Side-chain replacements in a nanobody against an actinomycete acetyltransferase

The nanobody covers a patch of β-strands and flanking loops, formed largely by the N-terminal part of its target, an acetyltransferase (ribosomal protein N-acetylase) from Actinomycetes. This surface offers nonpolar side chains to rest against, exposed backbone groups for hydrogen bonding, and a few charged residues.

Target sequence: MTTRHIEGPVALSGRSVLLREFTLADLDGVRGLVGDDRVTHFLSFTARSEEQSRELLRTIVEEARRRPRTEYYLAVTPQEQVDPTGSDKVVGITRLQRTHPHSGRLVYAIAHAYQGRGYARDAVRTVLDFAFGQLGLHRVTAAVGPDNRAGLALVERVGFTREGVLRDHVHTNGAWRDSVLYSMLAPEWRTAREA

Starting nanobody (VHH) sequence: EVQLVESGGGLVQPGGSLRLSCAASGFTFGNAFMSWVRQAPGKGLEWVADIIARSGITYYVDSVKGRFTISRDNAKKSLYLQMNSLRAEDTAVYYCARVKNITTKNTDIDHRGQGTLVTVSS

This is the structural model for those sequences.
Amino acid sequence: MTTRHIEGPVALSGRSVLLREFTLADLDGVRGLVGDDRVTHFLSFTARSEEQSRELLRTIVEEARRRPRTEYYLAVTPQEQVDPTGSDKVVGITRLQRTHPHSGRLVYAIAHAYQGRGYARDAVRTVLDFAFGQLGLHRVTAAVGPDNRAGLALVERVGFTREGVLRDHVHTNGAWRDSVLYSMLAPEWRTAREA
Amino acid sequence: EVQLVESGGGLVQPGGSLRLSCAASGFTFGNAFMSWVRQAPGKGLEWVADIIARSGITYYVDSVKGRFTISRDNAKKSLYLQMNSLRAEDTAVYYCARVKNITTKNTDIDHRGQGTLVTVSS
Repeated sequence: MTTRHIEGPVALSGRSVLLREFTLADLDGVRGLVGDDRVTHFLSFTARSEEQSRELLRTIVEEARRRPRTEYYLAVTPQEQVDPTGSDKVVGITRLQRTHPHSGRLVYAIAHAYQGRGYARDAVRTVLDFAFGQLGLHRVTAAVGPDNRAGLALVERVGFTREGVLRDHVHTNGAWRDSVLYSMLAPEWRTAREA
Repeated sequence: EVQLVESGGGLVQPGGSLRLSCAASGFTFGNAFMSWVRQAPGKGLEWVADIIARSGITYYVDSVKGRFTISRDNAKKSLYLQMNSLRAEDTAVYYCARVKNITTKNTDIDHRGQGTLVTVSS
């Protein structure tokens, strides 16, 4: 089984979203995501201050340039224009981290004001197509907070399989938190994407 | 029907310049990722430059950085490639392409035009 890497920039078309590389100009969008407790409550990382958000964004841009590349942070933008100024609006983030040659870990978040519009589902499906098709991964995992009912429902609807609870998996917002571990395998995705 | 029509190719001496144009129709141009790709005689298809939808961020293969500039005009549904400081190795048929996904290793072209020939010869 041959390991594949995509080095250099990535942009992906979904049905309602376009996913693209972050740039340093995306600071305000990143702050709106990782600085909002309603969003970060369920994430494995936070960046509450402007300085922390800027540092995260710097890291994101630098990881995209590494060879071999193992971090795929992509900005979620709607295909429909939602900003009256005509600017490209960052409404979310995806992170696909290659944890082993054939496995990856998926994290995603959508800004609170843009939740409930199908953006998360479309972004997740778009990243899975990239992970299994372009990178040739066999396994992708997602860890979802047990109190995140919408996130649990989404990963199950997309076709992920529950594997168990990771006790005290992440430390966020001053507390240790459990996660529910889900996975998707490449053959399962080929079947699920047709639904 | 998706149509991409390239123009602006020709014969030029090394060090010269050309500007390629691509007229697009049959799709929502402003939401499309667009690329220039080229094929030298007897060679495979080589990615040259990308421009993503909405933000207009650009990417280039290393061999053309600093010499080529990709741009788009969404109102005119047009894609451009300004080629400066041309070299013999730039000789190729250049294609305007609509792409579903941009990856530097594996360009996912869903449509391309007929191409325009650029010959760089002393």

Residues are numbered sequentially along each chain, not by an antibody convention. All structures and outcomes here are computed, so experiments might show different effects on binding.

In the starting design, the binder's CDR3 runs along a target strand. Binder K100 and I102 form backbone-to-backbone hydrogen bonds with target S13 and A11, respectively. Between them, binder N101 contacts target L12 and S13, while binder T103 lies against target I6. In CDR1, F33 covers target A11, L12 and L18. In CDR2, I52 and I57 meet target R20, R54 and S55 meet target D88, and Y59 rests on target P9. Binder R54 also hydrogen-bonds to the backbone of target P78. Each design below makes a replacement in the best binder so far, the incumbent, and is compared with it.

1. Y59I, in CDR2, is predicted to bind worse. The tyrosine lies against target P9, whereas the isoleucine variant cannot be placed on the target with confidence, so its contacts are unknown. Aromatic rings often stack well on proline, and a shorter, branched side chain may be a poor substitute for that flat face. The starting design remains the incumbent.

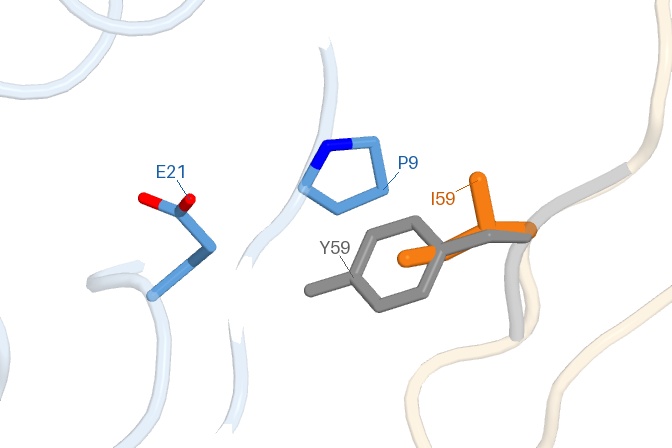
Y59I laid onto the earlier design's pose near target P9 and E21, with the old side chain in gray, the new one in orange and target residues in blue. Here and below, any dashes link polar atoms that lie close in one sampled model; a bond that most other predictions lack is treated as absent in the text.

2. With Y59N, the modelled interaction gets much weaker. Again there is no reliable pose to show what becomes of the contact with target P9. Asparagine is small and polar, and its faring worse than isoleucine suggests that nonpolar surface matters at this position. Tyrosine stays.

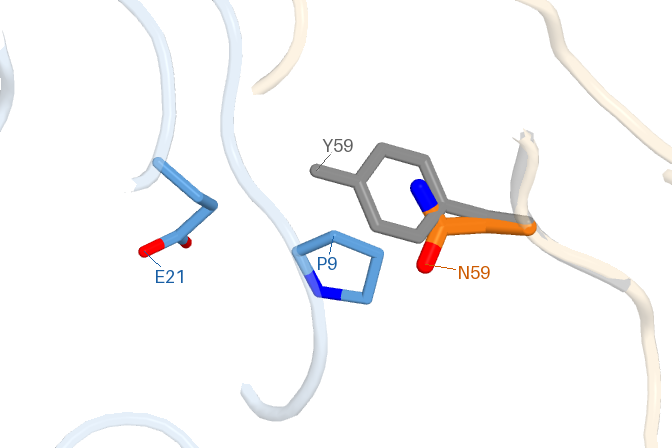
Y59N superimposed on the earlier design's pose, with target P9 and E21.

3. T103V, in CDR3, is predicted to be advantageous. Threonine touches target I6; valine keeps that contact and also reaches Q134 on a target helix. The two side chains have nearly the same shape, but valine has a methyl group in place of the hydroxyl, which may sit more comfortably beside the target's isoleucine. This design becomes the incumbent.

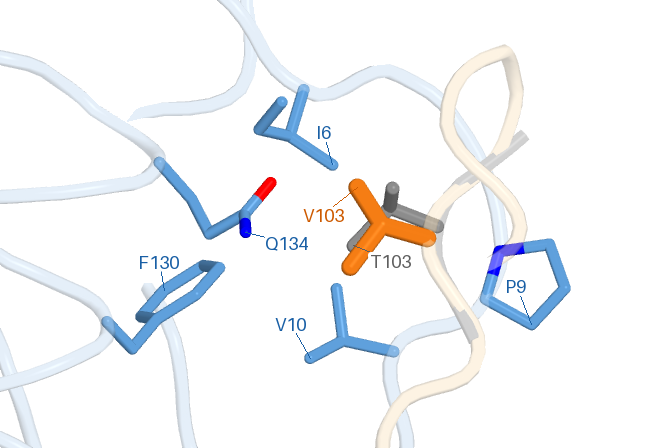
T103V among target I6, P9, V10, F130 and Q134.

4. N101S is predicted to be severely damaging. In the incumbent, this CDR3 asparagine both leans on target L12 and hydrogen-bonds to the backbone of target S13. Serine can also form hydrogen bonds, but may be too short to do both jobs. That is an inference from the old contacts alone, since the variant's placement is uncertain. N101 is retained.

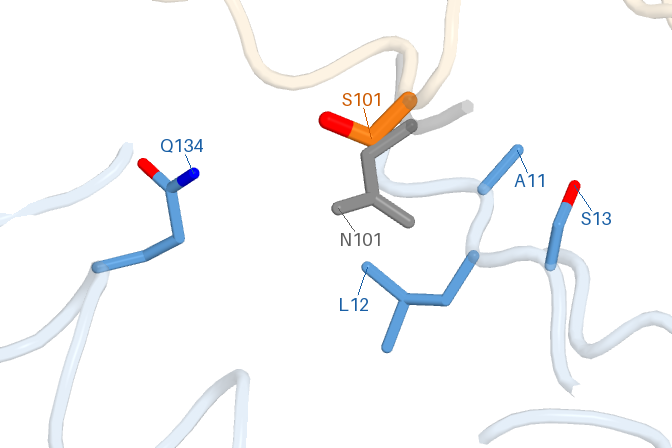
N101S beside target A11, L12, S13 and Q134.

5. The design carrying T104G is predicted to bind better. The CDR3 threonine rests against target G8, whereas glycine forms a backbone-to-backbone hydrogen bond with target P9. Having no side chain, glycine can approach closely and adopt backbone angles that are difficult for threonine. This plausibly lets CDR3 extend its pairing from the target strand into the adjoining loop. G104 joins V103 in the incumbent.

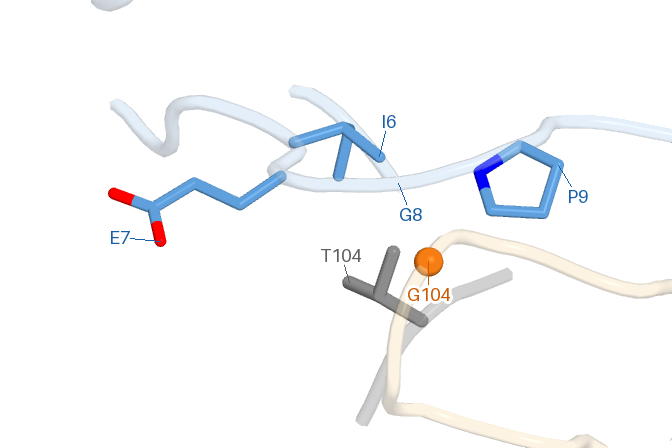
T104G next to target I6, E7, G8 and P9.

6. K100F makes the modelled interaction weaker. Lysine and phenylalanine both hydrogen-bond to target S13 through the binder's backbone, so the contacts do not explain the loss. The replacement removes a positive charge and puts a rigid ring into CDR3, either of which could matter. The incumbent is unchanged.

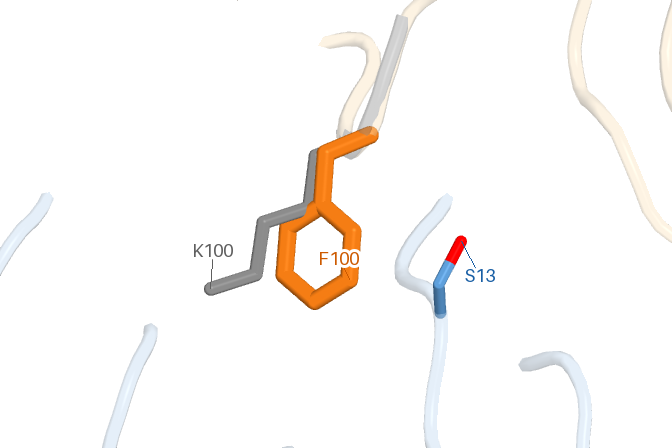
K100F with target S13.

7. Y59L is predicted to bind worse. Leucine still touches target P9, and new contacts appear elsewhere: binder N31 hydrogen-bonds to the backbone of target P78, binder I52 meets target P9, and binder I57 meets target E21. Extra contacts thus need not mean a better design. Taken with the isoleucine and asparagine variants, this suggests that nonpolar bulk only partly substitutes for the tyrosine ring, which is kept.

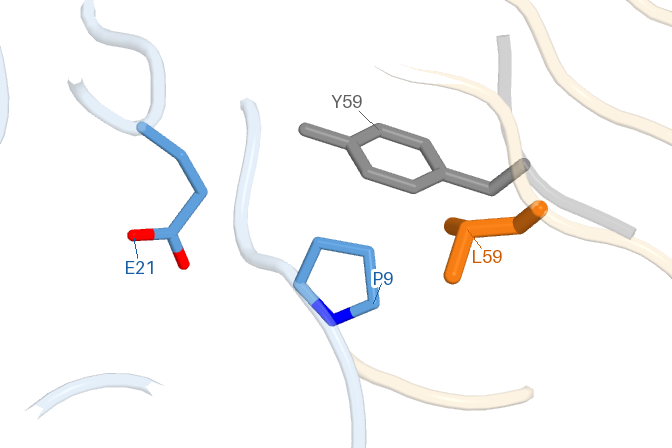
Y59L near target P9 and E21.

8. With I102Y, the design is predicted to bind far worse. The CDR3 isoleucine fits against target P9 and A11 while its backbone pairs with that of A11. Tyrosine preserves the hydrogen bond but loses both packing contacts. Its long, rigid ring probably cannot settle onto these small residues as a compact aliphatic side chain does. The replacement is dropped.

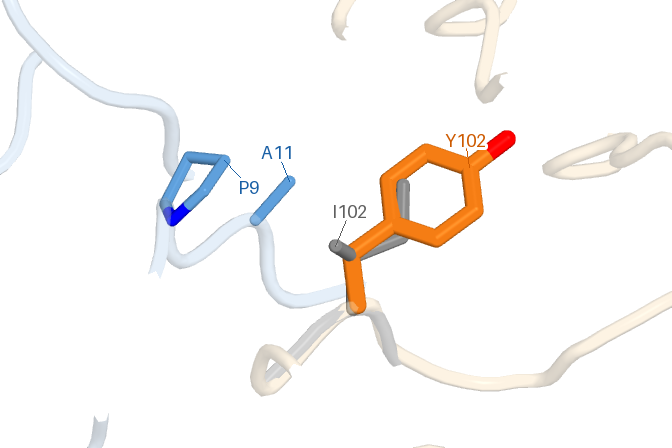
I102Y alongside target P9 and A11.

9. K100S is predicted to be damaging. The binder's backbone hydrogen bond to target S13 survives, as it does with phenylalanine, so the contacts again offer no explanation. Since a large aromatic residue and a small polar one both fall short, lysine's charge or flexible length may be what counts. K100 stays.

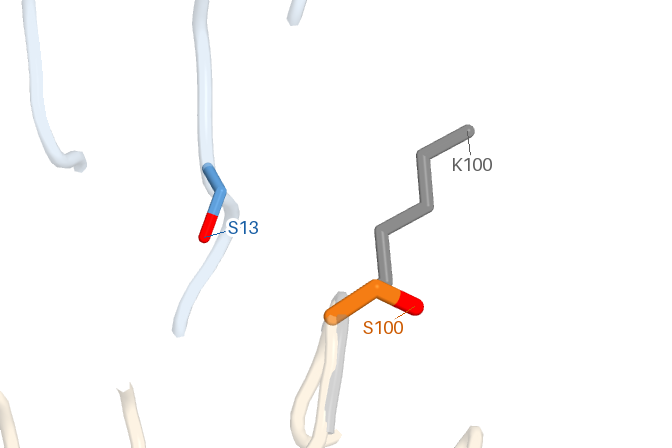
K100S with target S13.

10. T107R makes the modelled interaction much stronger. This CDR3 threonine has no steady contact with the target, and arginine only grazes target P9. Elsewhere, binder K100 regains a backbone-to-backbone hydrogen bond with target S13, present in the starting design but missing from the incumbent. The direct contact seems too slight to explain so large a gain. Arginine may instead favor a loop shape that pairs well with the strand, or add a longer-range attraction to acidic target residues. The incumbent now carries T103V/T104G/T107R.

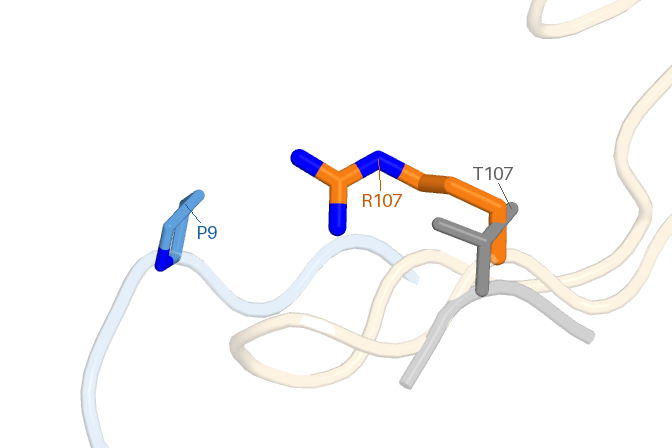
T107R with target P9.

11. I52W, in CDR2, is predicted to bind worse. Isoleucine contacts target R20, while tryptophan spreads across target P9, A11 and R20. Binder F33 also gains contact with target S13, and binder R54 with target L18. However, binder S55 and I57 both lose target R20, and I57 loses target T23 too. The large ring seems to win its contacts by displacing its CDR2 neighbors, so I52 is kept.

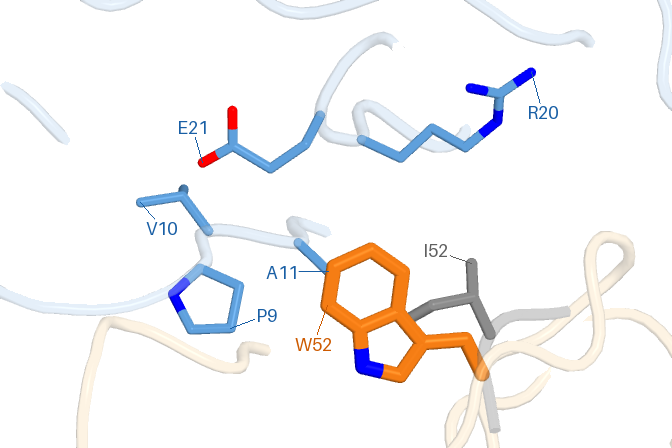
I52W among target P9, V10, A11, R20 and E21.

12. V103T, which restores the starting residue, is predicted to be tolerated, with about the same binding. Valine in the current incumbent touches target I6, F130 and Q134; threonine holds the two helix contacts and gives up I6. Valine's advantage in design 3 therefore appears to depend on context, perhaps because the later CDR3 replacements help position either side chain. With no gain from the reversal, V103 stays.

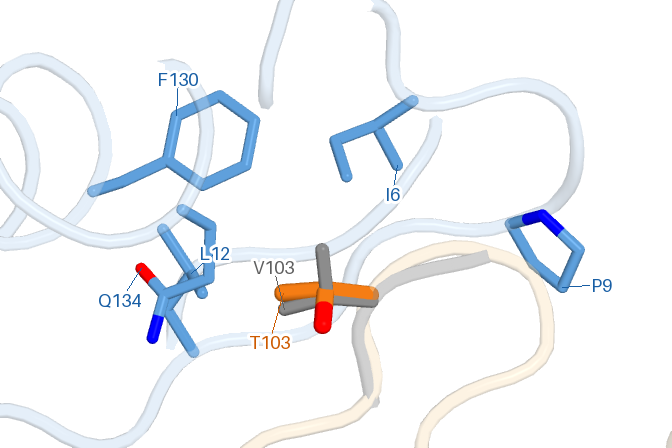
V103T among target I6, P9, L12, F130 and Q134.

13. A32S leaves the modelled interaction essentially unchanged. Neither alanine nor serine at this CDR1 position makes a lasting contact with the target, even though the adjacent binder residue, F33, does. An added hydroxyl off the contact surface presumably has little to disturb. The incumbent keeps alanine.

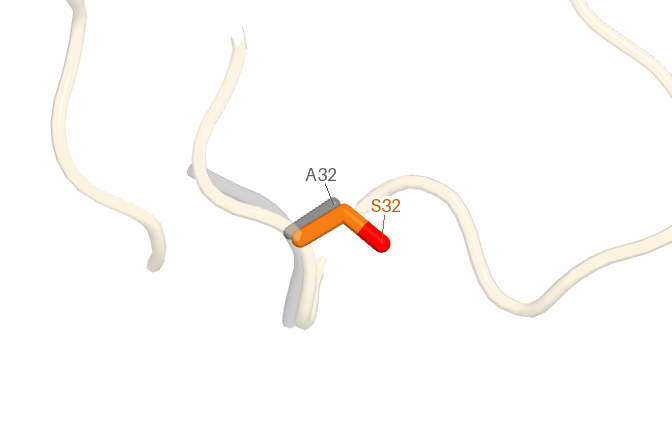
A32S, with no target residue close enough to be drawn.

14. The I102L design is predicted to bind about as well as the incumbent. Leucine keeps both the backbone hydrogen bond and the packing with target A11, though it no longer touches target P9. Meanwhile, binder R54 trades a hydrogen bond to the backbone of target Q79 for one to target Q81. Set beside the tyrosine result, this suggests that the position suits a medium-sized aliphatic side chain, with some freedom in how it branches. Isoleucine is carried forward.

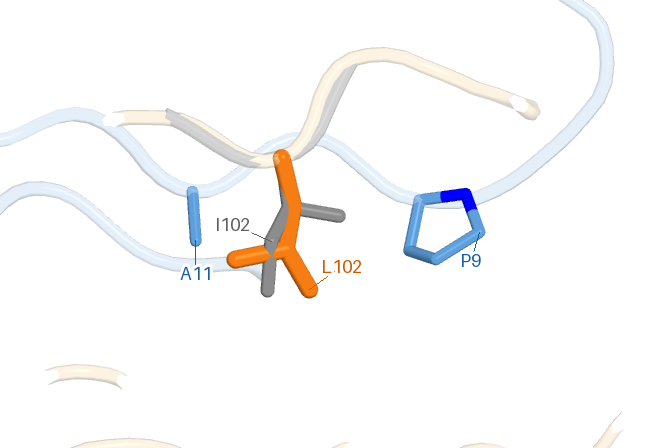
I102L alongside target P9 and A11.

15. N106H is predicted to be tolerated, without a clear gain or loss. The CDR3 asparagine has no persistent target contact, and histidine merely brushes target Q134. The position appears to lie at the margin of the interface, where either polar side chain will serve. The incumbent stands.

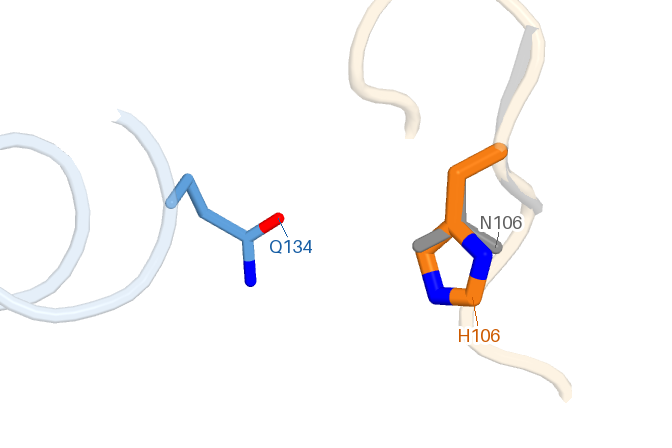
N106H with target Q134.

16. With G104K, the modelled interaction gets far weaker. Glycine's backbone hydrogen bond with target P9 disappears, and lysine makes only glancing contact with target I6, E7, G8 and P9. Neither the nearness of the acidic E7 nor a new contact between binder F33 and target S13 compensates. Threonine also lacks that hydrogen bond, which supports the inference that a side chain here hinders the close approach of the two backbones. Glycine is retained.

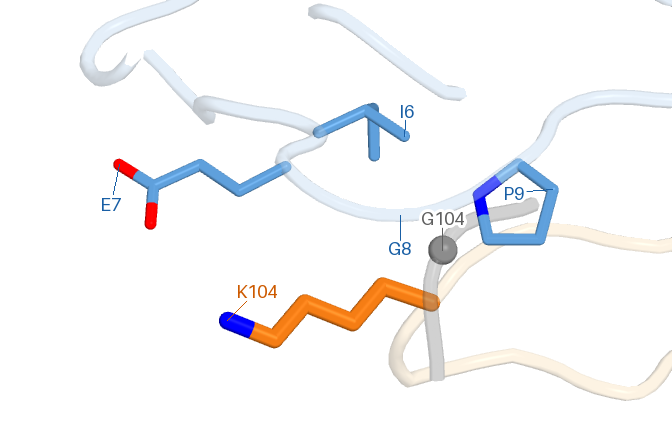
G104K next to target I6, E7, G8 and P9.

The best design overall is design 10, which carries T103V/T104G/T107R. It is predicted to bind far better than the starting design, and its interface is modelled with confidence.

Final nanobody sequence: EVQLVESGGGLVQPGGSLRLSCAASGFTFGNAFMSWVRQAPGKGLEWVADIIARSGITYYVDSVKGRFTISRDNAKKSLYLQMNSLRAEDTAVYYCARVKNIVGKNRDIDHRGQGTLVTVSS

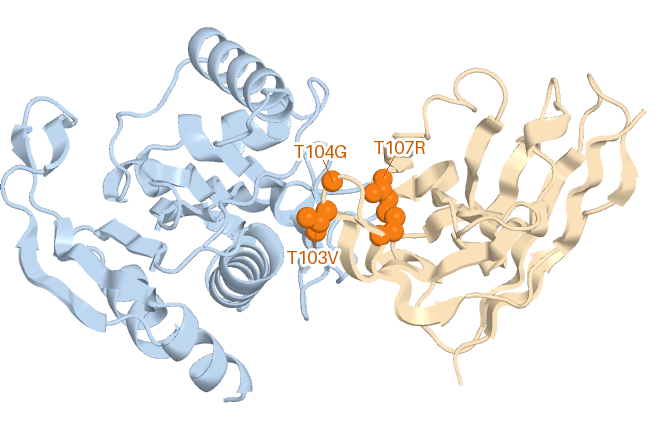
The whole final complex, with the target in pale blue, the binder in pale orange and the side chains that differ from the start as orange spheres.

Against this target, the predictions favor a CDR3 that pairs backbone to backbone with the strand and its adjoining loop, binder positions 100, 102 and 104 meeting target S13, A11 and P9. Along that stretch of the binder, they prefer lysine at 100, asparagine at 101 to reach target L12 and S13, isoleucine or leucine at 102, and glycine at 104. Binder position 103 suits a small branched residue facing target F130 and Q134: valine, or threonine once G104 and R107 are present. Arginine is strongly favored over threonine at binder position 107, although it makes little direct contact.

Outside CDR3, the favored binder keeps Y59 on target P9 and a compact I52 that shares target R20 with binder S55 and I57. Binder F33 covers target A11, L12 and L18, and binder N31 and R54 engage target Q79, though no replacement tests those three. Binder positions 32 and 106 accept the polar replacements tried. The predictions argue against aromatic bulk at binder positions 52, 100 and 102, shortening 100 or 101 to serine, giving up the ring at 59, and putting a side chain such as threonine or lysine at 104.